Client: The target is an antitoxin SocA-like Panacea domain-containing protein from Thermoproteaceae.

Target sequence: MDVAFDAYKAELIRYVLRRGPMVRTKLMKLLFLIDRELYQRFGATMFRWKMYKYGPFSREVLDVLDDMEVDGFVVAKVTDDAIIYELASTAPAELPQEVKKAADQILETWARRSLDELLTYVYNLDDAKEAWPGKPLLR

Starting antibody Fv, numbered sequentially along each chain: VH: EVQLVESGAEVKKPGSSVKVSCKASGGTLSNNNYSWVRQAPGQGLEWMGRISGYDGSTRYAQKFQGRVTITADESTSTAYMELSSLRSEDTAVYYCARPVTTSPGNNKLYWGQGTTVTVSS VL: QSALTQPASVSGSLGQSVTISCTGTSSDVGRLLLVSWYQQHPGKAPNLMIYDSIRASGVSNRFSGSKSGNTASLTISGLQAEDEADYYCSSWAPGNVRVFGGGTKLTVL

A model of the two together, with the target as the first chain:
């Protein structure tokens, strides 16, 4: 869309990663839940989502992470089993207050829970259970 | 001690292509991300594009979309930038750059020495 | 035209402080997020000084970056002769591409 959307995408990723390093899959699902909350509250999402065989997915999340890493704003640590993202900068995220409130609600519940608990929850949402691969989500 | 060494200067005719290489060596390289920036004589810096080391994905400035191709070879730690359909205004110094972050708050950007490309008839 | 506006030149005396500004040209296109500052001496590649208002590794604490609204600022305190260089800001633009400001020549008197 425009610069304001792109800018807030990176800021939301930074906001989530302030909770600590996390694996790519967990970050993706937390961002889905935050966007689901934003959609319920405001009818809009930060990222475009679709159903993949391993659950809700947004290519835009990966694209923004790559842009942030190439510019040195996040660090990606590759392990045998996962890619782990961590902030390189501690600067506060610049987000609208209502976006922060939605993110906090999700993060207070899920940020410290195991990836397995999070995946089980996400996969059992009606969004995921009633979707086919490639179906747009949160529209 | 990361060093980026670019290929040598090139003189090209309008309408041709140039491919500049950028070989990384030294130190511990934690990623294969590269950015390309150019600078025309007496002018400012101009971002051209970047490649991600994880999946080879690229992003290009709109000005260069369709004329630039950035690739990387992990086995040789070398990135390439190819610019086609050259014009005189493509005369510039071409830099590669590579971020290295060893920990949060410890971010450094390494640059090649620059490759002068001259486009003249 | 660059979406980021910098003054063409600034000057200061040894030991003084100077500030270089970087302003987006519109609220929708030139919005300043993930701002970085680069120093370039004649004939040399640029060097990253500030990213996201944080000093890059090995950069003197005489350099600081800040942002207010649609303007980012690089402040250099205790000016030294080696600070004489060109300085560029950069920010994201639509489509997550990076753009540079036009550059500022700093002269140390």
């Amino acid at each position: 869309m425009d610069v304001a959307f792109d800018a807030y995408k990176a800021e939301l990723i930074r906001y989530v990663l302030r909770r600590g390093p996390m694996v790519r899959t967990k970050l993706m699902k937390l961002l889905f839940l935050i966007d689901r909350e934003l959609y319920q509250r405001f009818g809009a999402t930060m990222f475009r989502w679709k159903m993949y065989k391993y659950g809700p997915f947004s290519r835009e999340v990966l694209d923004v992470l790559d842009d942030m890493e190439v510019d040195g704003f996040v660090v990606a640590k590759v392990t045998d089993d996962a890619i782990i993202y961590e902030l390189a900068s501690t600067a506060p995220a610049e987000l609208p207050q209502e976006v922060k409130k939605a993110a906090d609600q999700i993060l207070e519940t899920w940020a410290r829970r195991s990836l397995d608990e999070l995946l089980t929850y996400v996969y059992n949402l009606d969004d995921a259970k009633e979707a086919w691969p490639g179906k747009p989500l949160l529209r | 001690e990361v060093q980026l060494v670019e290929s040598g200067a090139e003189v090209k005719k309008p309408g041709s292509s140039v491919k500049v290489s950028c070989k990384a060596s030294g130190g511990t390289l934690s990623n294969n991300n590269y950015s390309w920036v150019r600078q025309a004589p007496g002018q400012g810096l101009e971002w051209m594009g970047r490649i991600s080391g994880y999946d080879g994905s690229t992003r290009y400035a709109q000005k260069f979309q369709g004329r630039v191709t950035i690739t990387a070879d992990e086995s040789t730690s070398t990135a390439y930038m190819e610019l086609s359909s050259l014009r005189s205004e493509d005369t510039a110094v071409y830099y590669c750059a590579r971020p290295v972050t060893t920990s949060p708050g410890n971010n450094k950007l390494y640059w090649g020495q620059g490759t002068t490309v001259t486009v003249s008839s | 035209q660059s979406a980021l506006t910098q003054p063409a030149s600034v000057s200061g005396s040894l030991g003084q402080s100077v500030t270089i500004s970087c302003t987006g040209t519109s609220s929708d296109v030139g919005r300043l997020l993930l701002v970085s500052w680069y120093q370039q001496h004649p004939g040399k590649a640029p060097n990253l000084m500030i990213y996201d208002s944080i000093r890059a590794s090995g950069v003197s604490n005489r350099f600081s970056g800040s942002k207010s609204g649609n303007t980012a600022s690089l402040t250099i305190s205790g000016l030294q002769a080696e600070d004489e260089a060109d300085y560029y800001c950069s920010s994201w633009a639509p489509g997550n591409v990076r753009v540079f400001g036009g550059g500022t020549k700093l002269t140390v008197l």

Consultant: All structures, and all verdicts on whether binding rises, falls or holds, are computed rather than measured.

Client: What happens with light L33S and light Y51D?

Consultant: Light L33 rests against target A7, E11 and E94, while light Y51 covers target F73 and hydrogen-bonds to the A88 backbone. The pair is predicted to impair binding severely, and no reliable pose emerges. Small polar residues probably sacrifice packing, though neither substitution can be blamed alone.

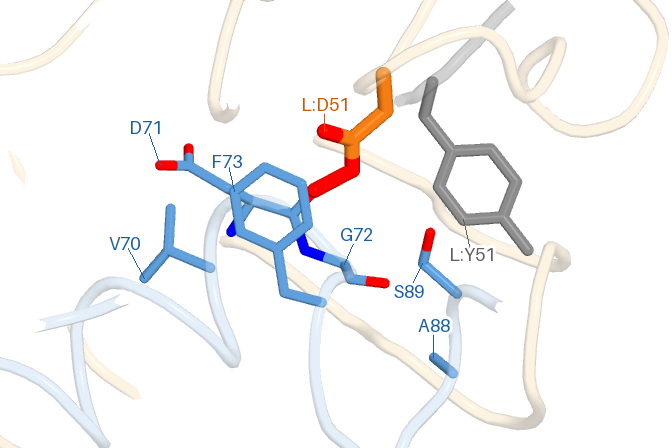
Light Y51D near target F73 and A88, with the old side chain gray, the new one orange and target residues blue. Here and below, any dashes link polar atoms that lie close in one sampled model; some don't hold up in repeat predictions, and the text doesn't count them.

Client: And heavy R50Y with light G95A?

Consultant: Heavy R50 forms a salt bridge with target D67 and touches V70; the light G95 backbone hydrogen-bonds to target D6. This mutant scores far below the start. Its placement is uncertain, but losing the charge pair is a plausible cause.

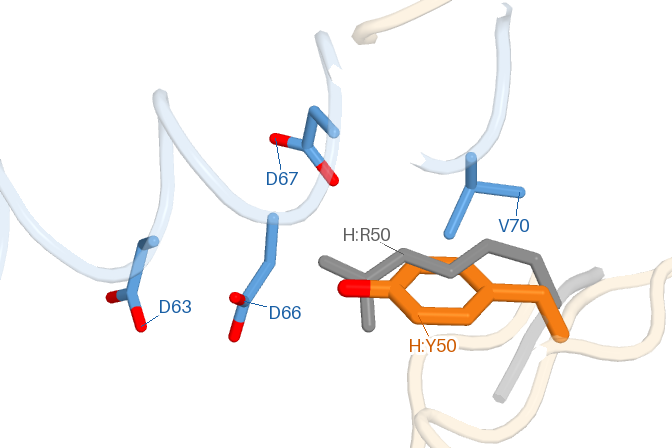
Heavy R50Y, overlaid on the earlier pose, near target D67 and V70.

Client: What about heavy N33W plus heavy P104M?

Consultant: Heavy N33 hydrogen-bonds to target E69 and contacts V70, and heavy P104 lies against target E86. The combination is expected to hurt. There is no dependable structure, so crowding by tryptophan is only a guess.

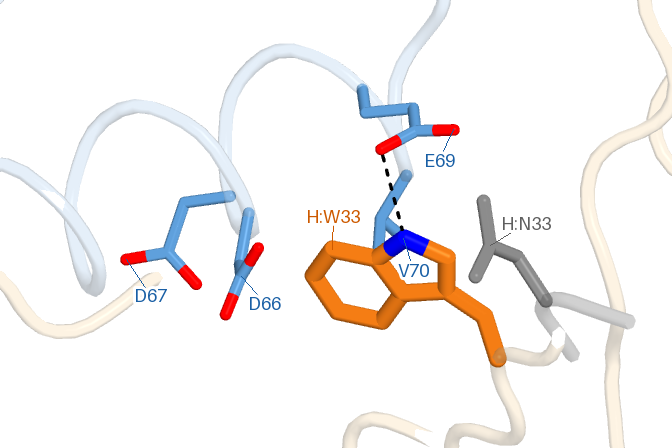
Heavy N33W beside target E69 and V70.

Client: Heavy S52I alone?

Consultant: The serine sits against target D66. Isoleucine is predicted to improve binding, making this mutant the current lead. It meets the same aspartate, perhaps with more packing surface. Elsewhere, light I54 gains contact with target S89 and light R98 with target D67, while heavy Y54 loses its hydrogen bonds to target E69 and A76.

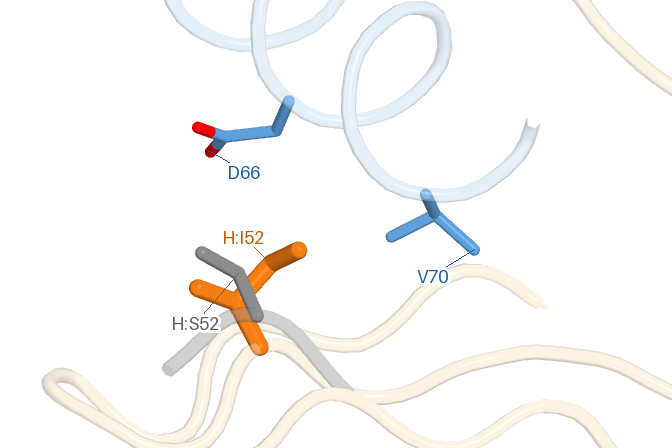
Heavy S52I beside target D66 and V70.

Client: Suppose we add heavy R50L.

Consultant: That removes the arginine paired with target D67, and is expected to reduce affinity sharply. No trustworthy pose results. Neither leucine nor tyrosine supplies a positive charge, which this acidic patch seems to favor.

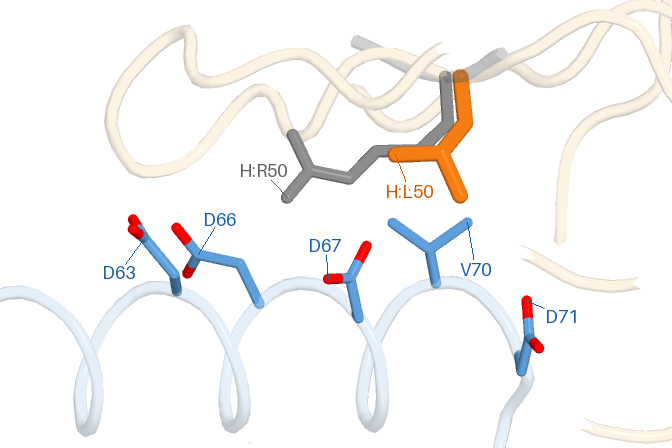
Heavy R50L, overlaid on the earlier pose, near target D63, D66 and D67.

Client: How do heavy P104Y and light N96H fare?

Consultant: The proline touches target E86 and A88; the asparagine hydrogen-bonds to target D67. Their replacement scores far below the current lead. Tyrosine finds no lasting partner, histidine merely grazes the target, and heavy G105 loses its backbone bond to target A88. A disturbed CDR-H3 loop may contribute.

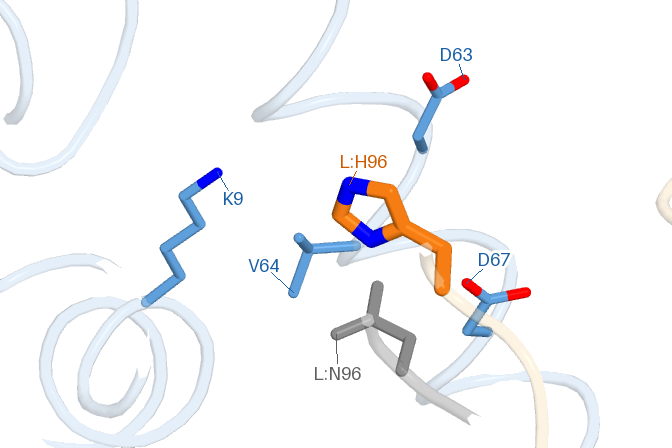
Light N96H near target K9, V64 and D67.

Client: And heavy I52H with heavy S103W?

Consultant: Heavy I52 leans on target D66, while heavy S103 only brushes target V75. Together the substitutions are predicted to destabilize the complex. Histidine adds a hydrogen bond to target E69, but tryptophan makes no stable contact, and the backbone bond to target A88 again disappears, possibly outweighing that gain.

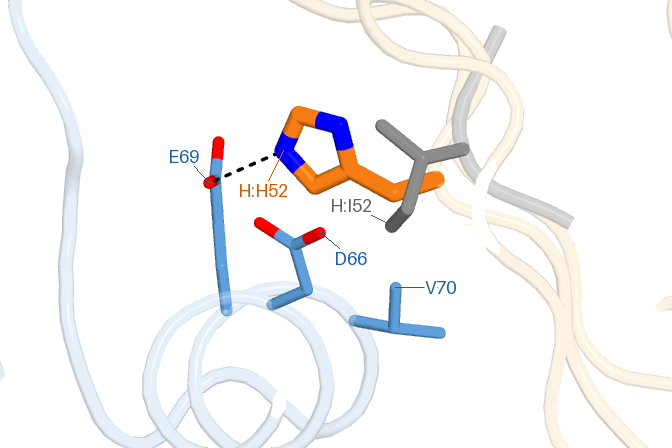
Heavy I52H beside target D66 and E69.

Client: What does heavy R59K do?

Consultant: This arginine bridges both target D63 and D67. Lysine is expected to reduce affinity. It keeps only the D67 salt bridge, suggesting that arginine's broad, forked tip matters as well as its charge.

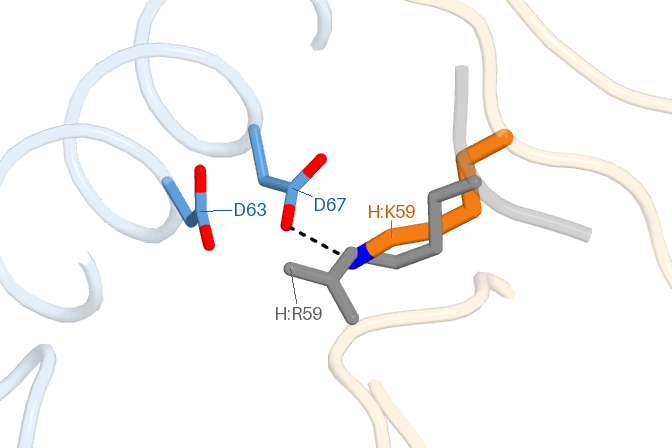
Heavy R59K near target D63 and D67.

Client: What of heavy Y54F and light R31L?

Consultant: In the current lead, heavy Y54 hydrogen-bonds to target R24, and light R31 bonds to target Y8 and pairs with E94. The mutant is expected to hurt binding badly, and cannot be placed reliably. Both substitutions remove polar groups that make those bonds, so either could be responsible.

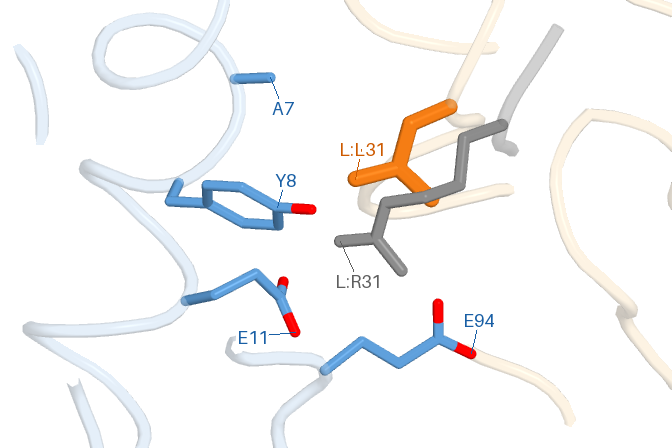
Light R31L near target Y8 and E94.

Client: And heavy Y54R with light I54N?

Consultant: The tyrosine bonds to target R24, and the isoleucine rests on target S89. This mutant scores above the current lead and replaces it. Heavy R54 forms a salt bridge with target E69, contacts I83 and hydrogen-bonds to Y85. Light N54 hydrogen-bonds to target S89 and T90. Both appear to suit their polar neighbors, and the credit cannot be divided.

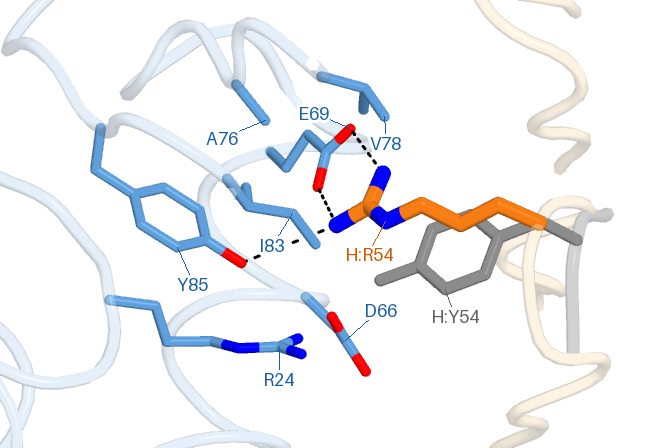
Heavy Y54R among target R24, E69, I83 and Y85.

Client: From there, heavy R54M and heavy P104H?

Consultant: These replace the arginine paired with target E69 and the proline against target E86. They are predicted to destabilize the complex greatly. Methionine just skims target V78, histidine holds no consistent contact, and the backbone bond to target A88 goes. Lost charge pairing and altered loop shape could both matter.

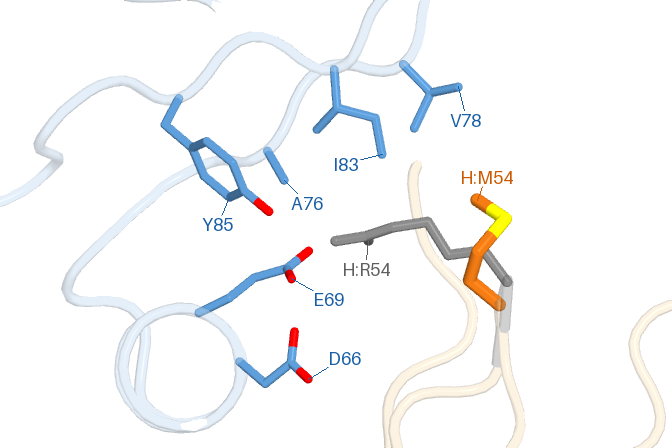
Heavy R54M near target E69, V78 and Y85.

Client: How about heavy S103D?

Consultant: The serine hardly reaches target V75. Aspartate scores about level with the current lead and is not kept. It gains a salt bridge to target K77, whose benefit may be offset by the cost of shedding water.

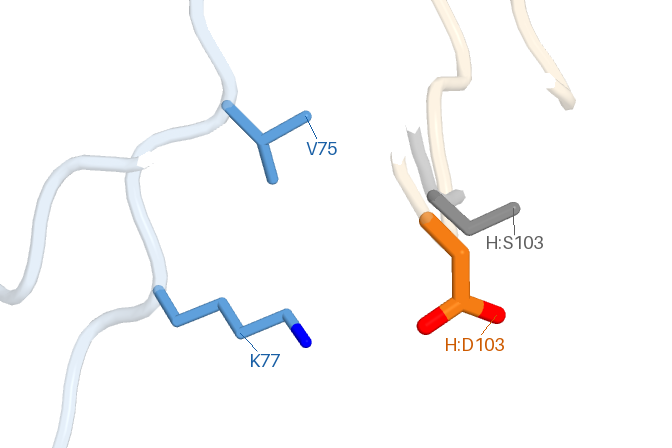
Heavy S103D near target V75 and K77.

Client: Heavy T102V together with light L33V?

Consultant: Heavy T102 has no regular target partner, and light L33 now touches only target A7. The pair is expected to enhance affinity and becomes the current lead. Light V33 reaches both target A7 and E11, perhaps fitting that helix better. Heavy V102 still makes no steady contact, although an indirect contribution is possible.

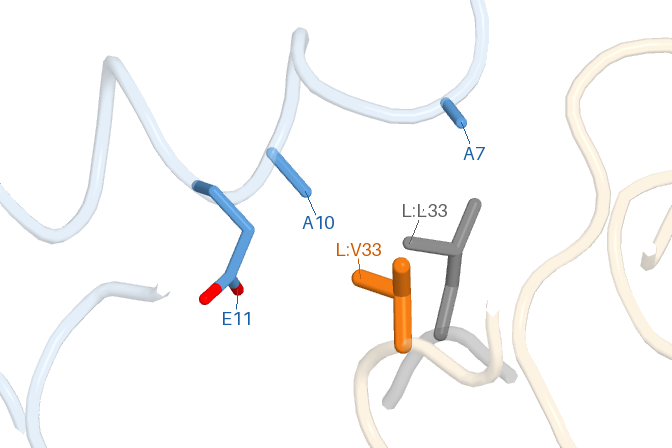
Light L33V beside target A7 and E11.

Client: What about heavy S35Y and heavy I52D?

Consultant: The serine grazes target V70 and D71; the isoleucine lies against target D66 and E69. Predicted binding is essentially unchanged, so the current lead stays. The pose shifts, however: tyrosine meets target V70, aspartate pairs with target R59 while sitting near the like-charged D66, and heavy R50 switches its salt bridge from target D67 to D63. Gains and losses may cancel.

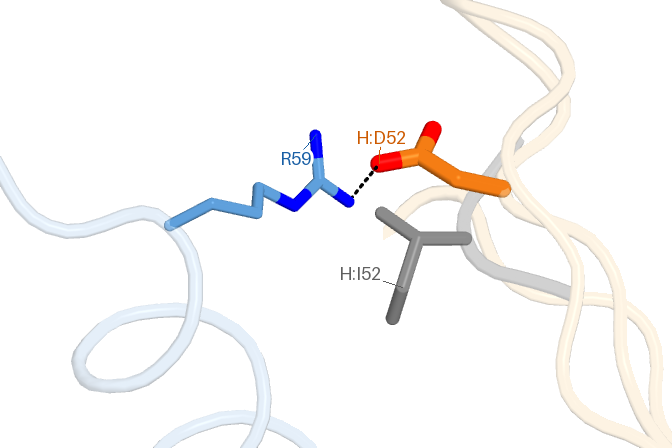
Heavy I52D near target R59, with the old binder overlaid on the new pose.

Client: And heavy R54H with light V35Y?

Consultant: Heavy R54 engages target E69, V78, I83 and Y85, while light V35 brushes target F73. This mutant is predicted to impair binding substantially. Histidine retains the packing but trades the E69 salt bridge for a hydrogen bond and loses Y85. Tyrosine still scarcely meets target F73. Weaker charge pairing or poorly accommodated bulk could explain the drop.

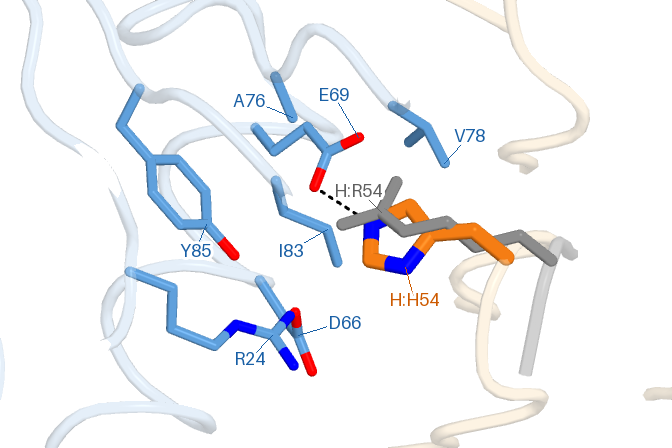
Heavy R54H near target E69, V78 and I83.

Client: What do heavy P104M and light D52L give?

Consultant: The proline contacts target E86. Light D52 pairs with target R14, hydrogen-bonds to S89 and touches F73 and A91. Expected affinity is about the same, and neither substitution is carried forward. Methionine settles against target L87 and T90, and leucine against target R14, F73 and A91, so packing may compensate for the lost polar bonds.

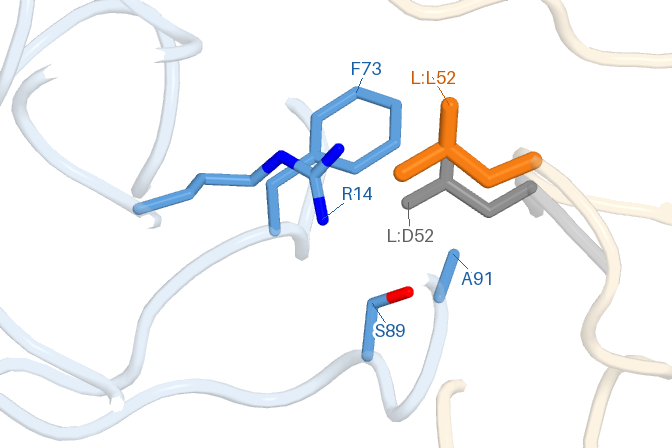
Light D52L among target R14, F73, S89 and A91.

Client: Which design ranks highest overall?

Consultant: The one carrying heavy S52I, Y54R and T102V with light L33V and I54N. It scores far above the start, with a confidently modelled interface.

Its sequence: VH: EVQLVESGAEVKKPGSSVKVSCKASGGTLSNNNYSWVRQAPGQGLEWMGRIIGRDGSTRYAQKFQGRVTITADESTSTAYMELSSLRSEDTAVYYCARPVTVSPGNNKLYWGQGTTVTVSS VL: QSALTQPASVSGSLGQSVTISCTGTSSDVGRLVLVSWYQQHPGKAPNLMIYDSNRASGVSNRFSGSKSGNTASLTISGLQAEDEADYYCSSWAPGNVRVFGGGTKLTVL

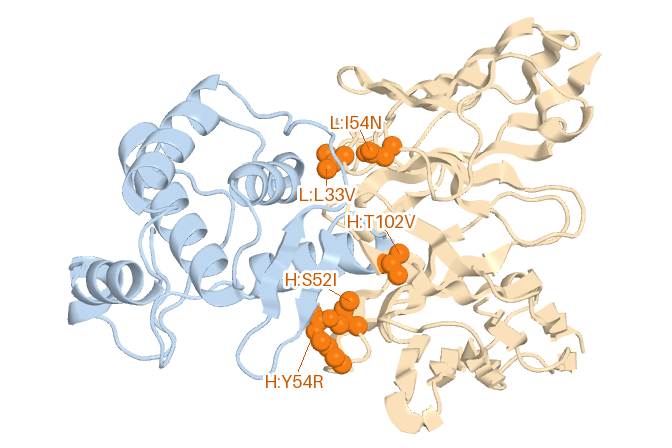
The final complex, with the target pale blue, the binder pale orange and side chains that differ from the start as orange spheres.

Client: So what does this target want from a binder?

Consultant: The predictions favor arginines facing its acidic helix: heavy R50 and R59 at target D63 and D67, and heavy R54 at target E69. Single substitutions support the first two; evidence for the third comes from pairs. At heavy 52, isoleucine is preferred to serine.

On the light chain, the favored design has arginine at 31 for target Y8 and E94, compact valine at 33, tyrosine at 51 over target F73, and hydrogen-bonding asparagine at 54, though none is varied alone.

The predictions argue against removing those arginines, or even using lysine at heavy 59. Aromatic residues at heavy 103 or 104 also look risky, since each such mutant scores lower and loses the backbone bond between heavy G105 and target A88.